# Side-chain changes in a minibinder against a Veillonella specificity protein

A methionine on one of the target's helices sits in the middle of this site, flanked by alanines and isoleucines, with the target's N-terminal loop nearby. The target is a type I restriction modification DNA specificity domain-containing protein from Veillonella, possibly a single domain of it.

Target sequence: MKLYARKVVLASEAGNIERAQPGKEYPAGTYIIPLSGVNRAVCEVLMEPREVNSRFACITFKDDMHPHYLAAIMDREIDRFLTRYATGINLQMDALQKYFKVEIHTDKATRDAIGEMQRKAQEAIEYEKKVIELNKECKKYMLSNMFPD

The binder has 72 residues and meets the site with two helices and their adjoining loops.

Starting binder: SDVDEEIEELKDEFDEAVEKLLKVAFKPKISKKVRKAIFKSLNMMLSFDEDDEDDIEELKEVIKEAKEVLAE

Co-folded model of the target and the binder:
């Protein structure tokens, strides 16, 4: 693996950026960014193919990109971009086409390794969240059954 | 220079630790300590700048933490 080889590229050169088309299914690995009601929390990488609401822009990368790798890098990239180029709660397609840059590892094996490590770490977090919720439900059930009716 | 050689040795050591963490990451479940080491390693993989002295010092700590969880 070449862990340290990175380059900064325009997203519009590394992939295709378009406003989501009605009826079009976008593949896993597509990154979606709202053009209205801009909020970092709704930016995401698609883990499965699906249609996307037309308020979003869709970025589909040319290279074979691990979806969890993209999730790891795009969180940082989108924060910097939105801080600089969003105007209130709106974002222009022109700004995305001209100015959205991402720093990407040039080695595919490195991207895949990061993606797998990210996926596994995220699964562990989701598992812990499930355990916490189950413990809360058990405590709630036990407390409700400690008092006679 | 001696500094450049030290940095290259740290990078080699980190590469080895990452390969081993990948094998642990494929296990059915991972401990909270292992998960934390994975996240710290991910942060270094994403952003390590060999010209940044703070990154060099952080890399040393990340390697140490990775080796600790791998020894268990």
């Amino acid at each position: 693996m070449k862990l340290y080889a990175r380059k900064v590229v325009l997203a519009s050169e590394a992939g295709n950026i378009e406003r989501a088309q009605p009826g079009k299914e976008y593949p896993a690995g597509t990154y979606i960014i709202p053009l209205s009601g801009v909020n970092r929390a709704v930016c995401e990488v698609l883990m499965e193919p699906r249609e996307v609401n037309s308020r979003f822009a869709c970025i589909t990368f040319k290279d074979d990109m691990h979806p969890h790798y993209l999730a790891a890098i795009m969180d940082r990239e989108i924060d910097r971009f939105l801080t600089r180029y969003a105007t209130g709660i709106n974002l222009q397609m022109d700004a995305l086409q001209k100015y959205f840059k991402v720093e990407i590892h040039t080695d595919k094996a490195t991207r895949d390794a990061i993606g797998e490590m990210q996926r596994k770490a995220q699964e562990a977090i989701e598992y812990e969240k499930k355990v916490i919720e189950l413990n809360k439900e058990c405590k709630k059930y036990m407390l409700s059954n400690m008092f006679p009716d | 220079s001696d500094v450049d050689e030290e940095i290259e040795e740290l990078k080699d050591e980190f590469d080895e630790a990452v390969e081993k963490l990948l094998k642990v990451a494929f296990k059915p479940k991972i401990s909270k300590k292992v998960r934390k080491a994975i996240f710290k390693s991910l942060n270094m993989m994403l952003s390590f700048d060999e010209d940044d002295e703070d990154d060099i010092e952080e890399l040393k700590e990340v390697i140490k933490e990775a080796k600790e969880v791998l020894a268990e």

All the structures and binding outcomes here are computational predictions, and none has been measured. Each candidate is made from the best design so far, called the baseline, and compared with it.

## Phenylalanine 48 to threonine

Changing phenylalanine 48 to threonine makes predicted affinity far lower. In the loop after helix 2, Phe48 rests against the target's Tyr4 while its backbone hydrogen-bonds to Arg6. The threonine version has no reliable pose, so it is only an inference that the ring anchors this loop.

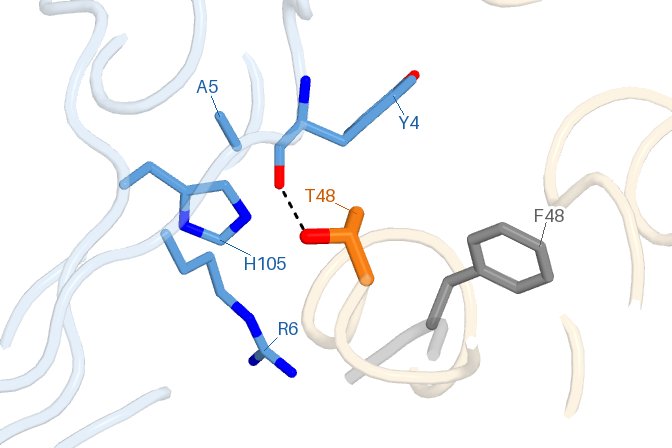
Phenylalanine 48 (gray) to threonine (orange), with the target's Tyr4, Ala5, Arg6 and His105 in blue. The close-ups each come from a single predicted structure, whose polar contacts are dashed; only those that persist from model to model count as bonds in the text.

## Phenylalanine 26 to aspartate

With phenylalanine 26 changed to aspartate, the candidate ranks higher and becomes the baseline. Phe26, in the loop between the helices, lies against the target's Glu116, whereas Asp26 just grazes Lys120. The binder's Leu42 also loses contact with target Ile114. A carboxylate may suit this charged edge better than a hydrophobic ring does.

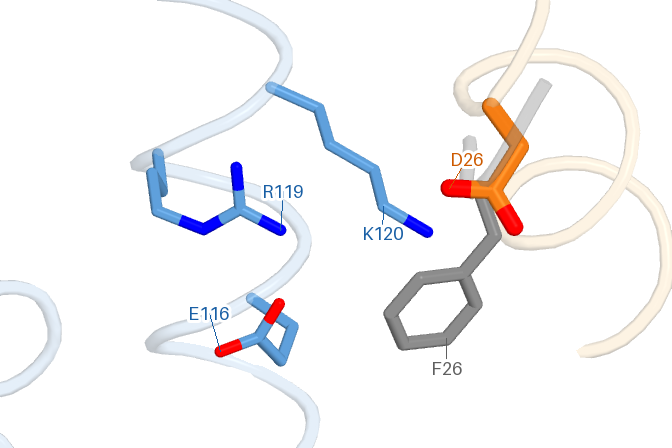
Phenylalanine 26 to aspartate, beside target Glu116, Arg119 and Lys120.

## Phenylalanine 39 to isoleucine

Changing phenylalanine 39 to isoleucine leaves predicted affinity about level, so phenylalanine stays. From helix 2, its ring covers the target's Ala121 and Ile125, while isoleucine hardly reaches Ala121. That packing apparently contributes little.

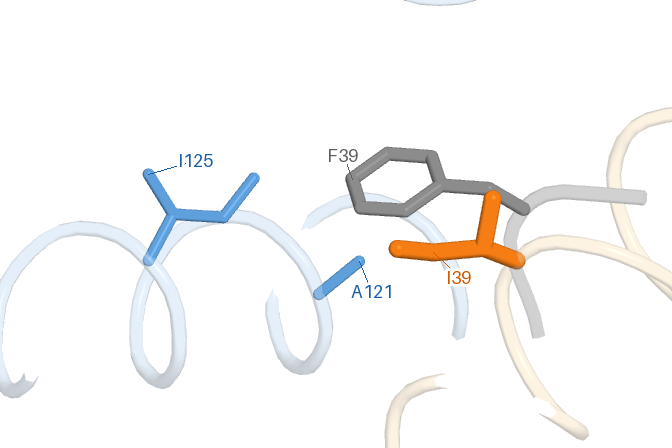
Phenylalanine 39 to isoleucine, facing target Ala121 and Ile125.

## Arginine 35 to tyrosine and serine 47 to tryptophan

Together, arginine 35 to tyrosine and serine 47 to tryptophan come out ahead in the prediction, and both helix 2 changes are kept. Tyr35 retains the contact with target Ala124 but gives up arginine's salt bridge to Glu128. Ser47 only skims the target's Arg6 and Arg76, whereas Trp47 lies against Ile73 and Arg76. The added packing may outweigh the lost ion pair, though neither change can be credited alone.

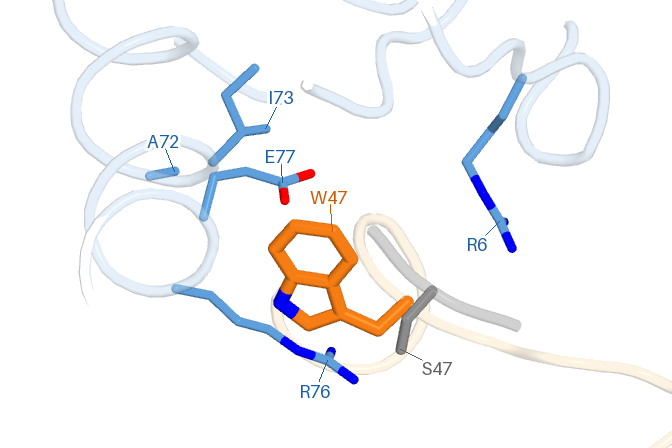
Serine 47 to tryptophan, among target Arg6, Ala72, Ile73, Arg76 and Glu77.

## Lysine 11 to tyrosine and phenylalanine 48 to tryptophan

The candidate with lysine 11 to tyrosine and phenylalanine 48 to tryptophan scores below the baseline. Both new rings touch the target's Leu3 as well as Tyr4, but Tyr4 loses its hydrogen bonds to helix 1, at the backbone of position 11 and at Asp15. Two larger rings may crowd the target's loop.

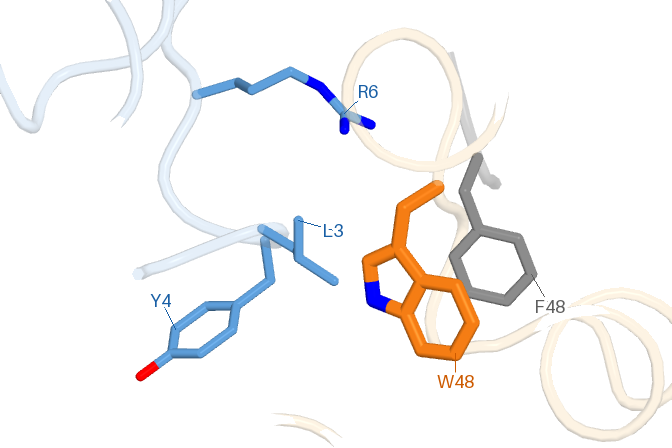
Phenylalanine 48 to tryptophan, near target Leu3, Tyr4 and Arg6.

## Tryptophan 47 to asparagine

Tryptophan 47 to asparagine ranks about the same and is not adopted. Asparagine replaces packing against target Ile73 and Arg76 with a hydrogen bond to Arg76, and the binder's Lys11 loses its backbone bond to target Tyr4. The indole seems dispensable: perhaps either way of engaging Arg76 serves, or Tyr35 accounts for the earlier gain.

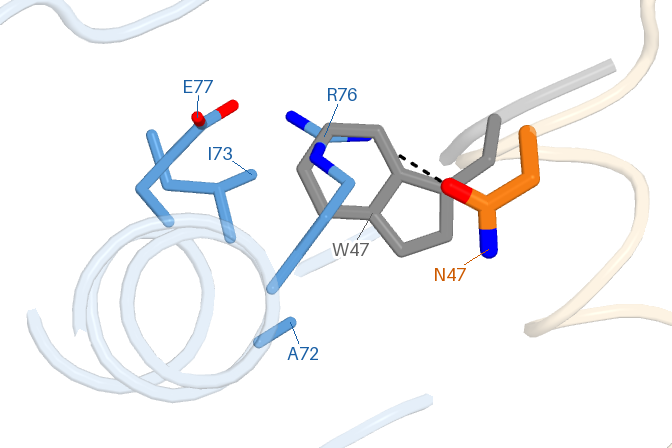
Tryptophan 47 to asparagine, with target Ala72, Ile73, Arg76 and Glu77.

## Lysine 11 to threonine and valine 18 to methionine

Combining lysine 11 to threonine with valine 18 to methionine is predicted to weaken binding. On helix 1, position 11 trades the target's Tyr4 for Leu3, and position 18 leaves Met1 for a faint contact with Met117. Target Tyr4 again loses its hydrogen bonds to binder positions 11 and 15, a plausible cost that cannot be assigned to either change.

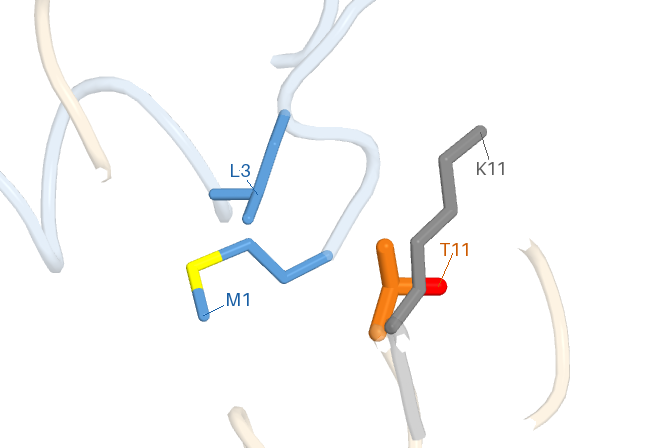
Lysine 11 to threonine near target Met1 and Leu3, with the old binder laid onto the new pose.

## Methionine 45 to arginine

Methionine 45 to arginine ranks far lower. Met45 reaches from helix 2 into a hydrophobic patch formed by the target's Leu3, Ile114 and Met117, and its backbone hydrogen-bonds to His105. Arginine yields no dependable pose, probably because its charge is costly to bury there.

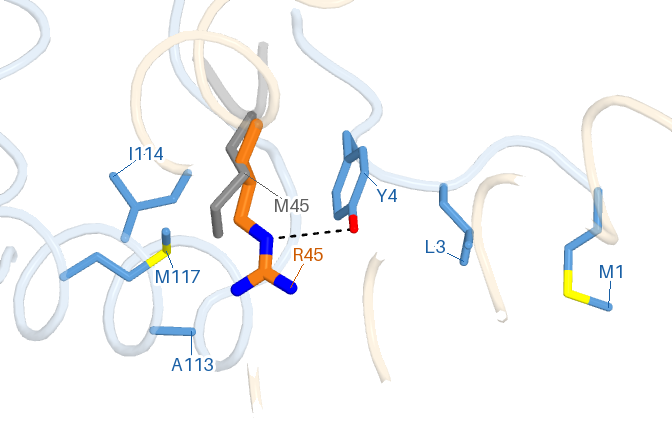
Methionine 45 to arginine, amid target Met1, Leu3, Tyr4, Ala113, Ile114 and Met117.

## Aspartate 15 to glutamate

Changing aspartate 15 to glutamate is predicted to strengthen binding, and it joins the baseline. Asp15, on helix 1, hydrogen-bonds to target Tyr4. Glu15 instead bonds to the backbone of Met1 and packs against that residue, so the extra methylene seems to supply useful reach. Target Met1 also exchanges the binder's Val18 for Glu19, while binder Leu42 and Met45 pick up target Ile114 and Ala113, respectively.

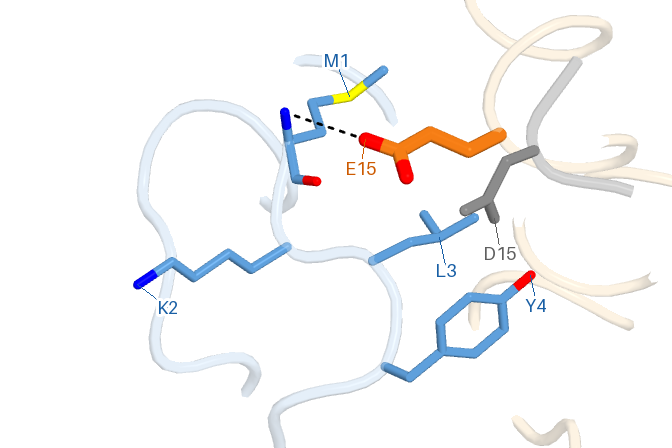
Aspartate 15 to glutamate, alongside target Met1, Lys2, Leu3 and Tyr4.

## Alanine 25 to glycine

Alanine 25 to glycine comes out far behind in the prediction. The backbone of Ala25, in the connecting loop, hydrogen-bonds to target Lys120. With glycine the binder docks differently, and this position merely brushes Tyr127. Glycine's flexibility may loosen the turn that presents the backbone to the target.

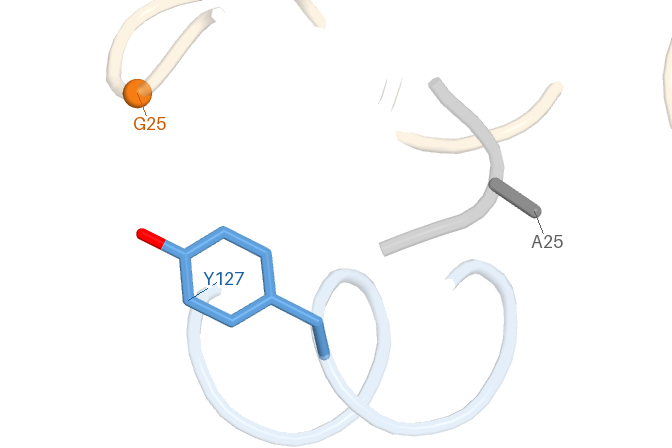
Alanine 25 to glycine near target Tyr127, with the old binder superimposed on the new pose.

## Isoleucine 38 to asparagine and leucine 42 to tyrosine

With isoleucine 38 changed to asparagine and leucine 42 to tyrosine, predicted affinity is much lower. Asn38 still touches target Met117 and adds a hydrogen bond to its backbone. Tyr42 keeps the target's Met117 and Gln118 but swaps Ile114 for Met146. The binder's Leu21 and Met45 also lose some packing. Polar groups and extra bulk on this face of helix 2 probably disturb the hydrophobic center more than a hydrogen bond can repay.

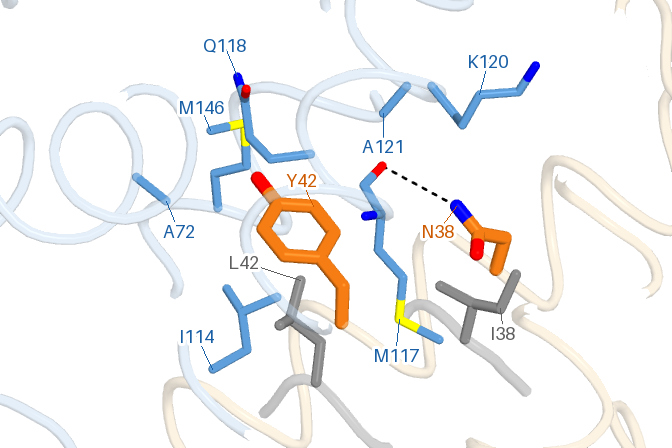
Leucine 42 to tyrosine and isoleucine 38 to asparagine, with target residues including Ile114, Met117, Gln118 and Met146.

## Leucine 22 to serine and lysine 27 to glutamine

Leucine 22 to serine, paired with lysine 27 to glutamine, ranks lower. Leu22 on helix 1 spans target Ala113 and Met117, while serine reaches only Met117. In the loop, Gln27 lacks the backbone hydrogen bond that Lys27 makes to target Lys120. The binder's Asp26 gains a salt bridge to Lys120, apparently too little to offset the losses.

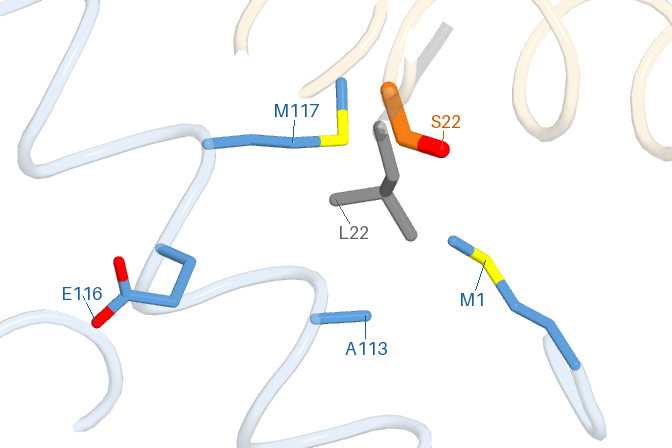
Leucine 22 to serine, opposite target Met1, Ala113, Glu116 and Met117.

## Isoleucine 38 to leucine

Isoleucine 38 to leucine scores far below the baseline. Both isomers pack against target Met117. The binder's Leu21 loses that same partner, while its Glu15 gains target Leu3 and Tyr4. These contacts do not explain so large a drop, although isoleucine's branching may matter to the fit.

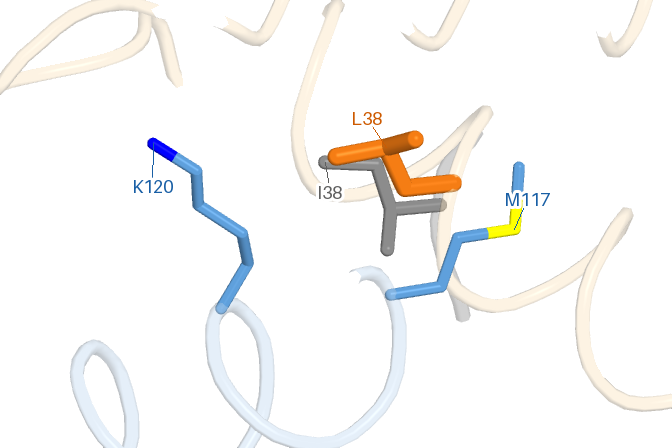
Isoleucine 38 to leucine, next to target Met117 and Lys120.

## Methionine 45 to aspartate

Changing methionine 45 to aspartate is predicted to weaken binding greatly. Methionine nestles among target Leu3, Ala113, Ile114 and Met117, whereas the aspartate candidate cannot be placed with confidence. Taken with arginine, this suggests that the patch rejects charge of either sign.

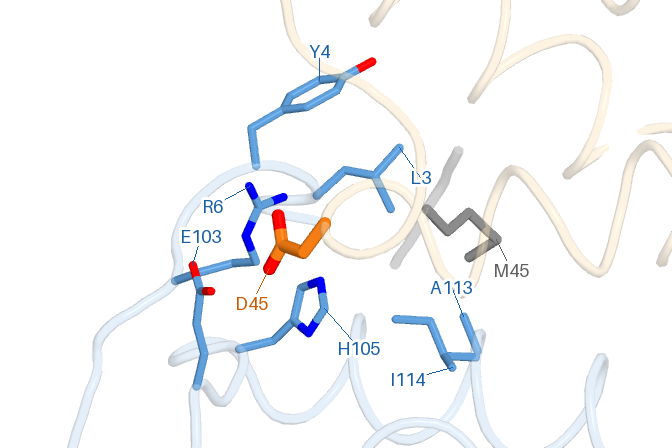
Methionine 45 to aspartate, laid onto the earlier design's pose, with target residues including Leu3, His105, Ala113 and Ile114.

## Phenylalanine 39 to tryptophan and methionine 45 to serine

Phenylalanine 39 to tryptophan plus methionine 45 to serine gives lower predicted affinity. Trp39 covers target Ala121 and Ile125 just as phenylalanine does. Ser45 keeps only target Ile114, losing the other packing and the backbone bond to His105. A hydroxyl in the hydrophobic patch is the likelier cause, but the pair does not separate the two effects.

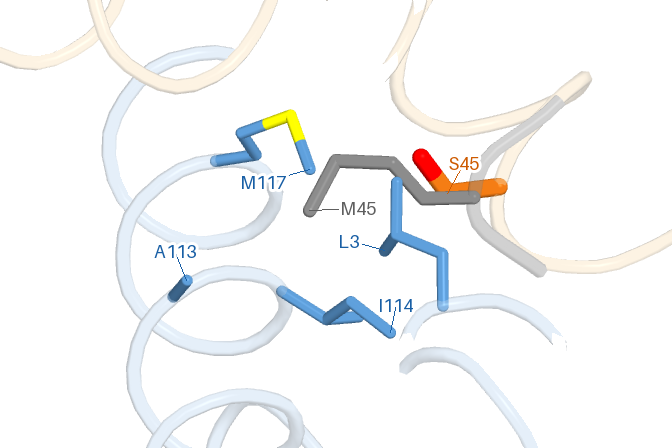
Methionine 45 to serine, among target Leu3, Ala113, Ile114 and Met117.

## Lysine 11 to leucine and phenylalanine 39 to isoleucine

The candidate with lysine 11 to leucine and phenylalanine 39 to isoleucine scores above the baseline, and both changes are carried forward. Leu11 gives up the backbone hydrogen bond to target Tyr4 but packs against both Leu3 and Tyr4, while Ile39 scarcely meets Ala121. The pose shifts, bringing the binder's Val3 against target Tyr4, its Glu8 into a hydrogen bond with Tyr4, and its Phe14 against target Met1. Binder Glu19, Leu21 and Leu22 lose some packing. Since Ile39 alone is neutral on an earlier baseline, leucine's fit with the hydrophobic loop is the probable source of the gain, though it is not tested alone.

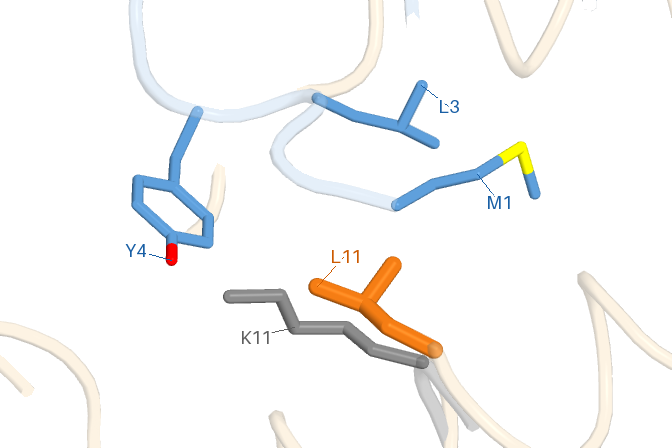
Lysine 11 to leucine beside target Met1, Leu3 and Tyr4, with the old binder overlaid on the new pose.

## Methionine 45 to alanine

Methionine 45 to alanine comes out about even in the prediction, and the baseline keeps methionine. Alanine still touches target Leu3 and Ile114, but loses Met1, Ala113, Met117 and the backbone bond to His105. Other contacts may compensate: binder Leu11 forms a backbone-to-backbone hydrogen bond with target Met1, and binder Asp26 a salt bridge with target Lys120, although the connecting loop lets go of Ala124 and Tyr127. On this baseline at least, a small nonpolar side chain seems sufficient.

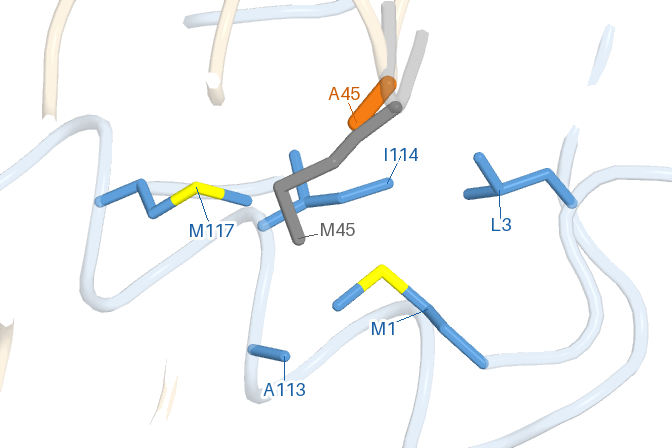
Methionine 45 to alanine, surrounded by target Met1, Leu3, Ala113, Ile114 and Met117.

## The resulting design and what the target wants

The best design overall carries Leu11, Glu15, Asp26, Tyr35, Ile39 and Trp47. It ranks far higher than the start, and its interface is predicted with confidence.

Final binder: SDVDEEIEELLDEFEEAVEKLLKVADKPKISKKVYKAIIKSLNMMLWFDEDDEDDIEELKEVIKEAKEVLAE

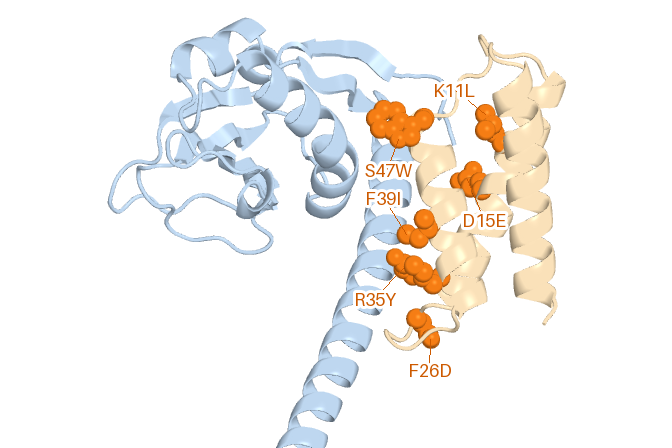
The whole final complex, with the target in pale blue, the binder in pale orange and side chains that differ from the start as orange spheres.

The predictions favor a nonpolar center around the target's Met117 and Ile114, supplied by binder Val18, Leu22, Ile38, Leu42, Met45 and Leu46. Shape appears important at position 38, where even leucine ranks far lower. Position 45 accepts methionine or alanine, while charge there is strongly disfavored. Paired changes that put polar residues into this center also fall behind.

At the target's Met1, Leu3 and Tyr4, the favored binder has leucine at 11, glutamate at 15 to reach the target's backbone, and phenylalanine at 48. In the connecting loop, the predictions prefer alanine at 25 and aspartate at 26, both near target Lys120. The edges of helix 2 look more forgiving: Tyr35 works in the combination tried, position 39 takes phenylalanine or isoleucine, and position 47 takes tryptophan or asparagine. The clearest things to avoid, as modelled, are charge at 45, reshaping the side chain at 38, glycine at 25 and replacing the ring at 48 with threonine.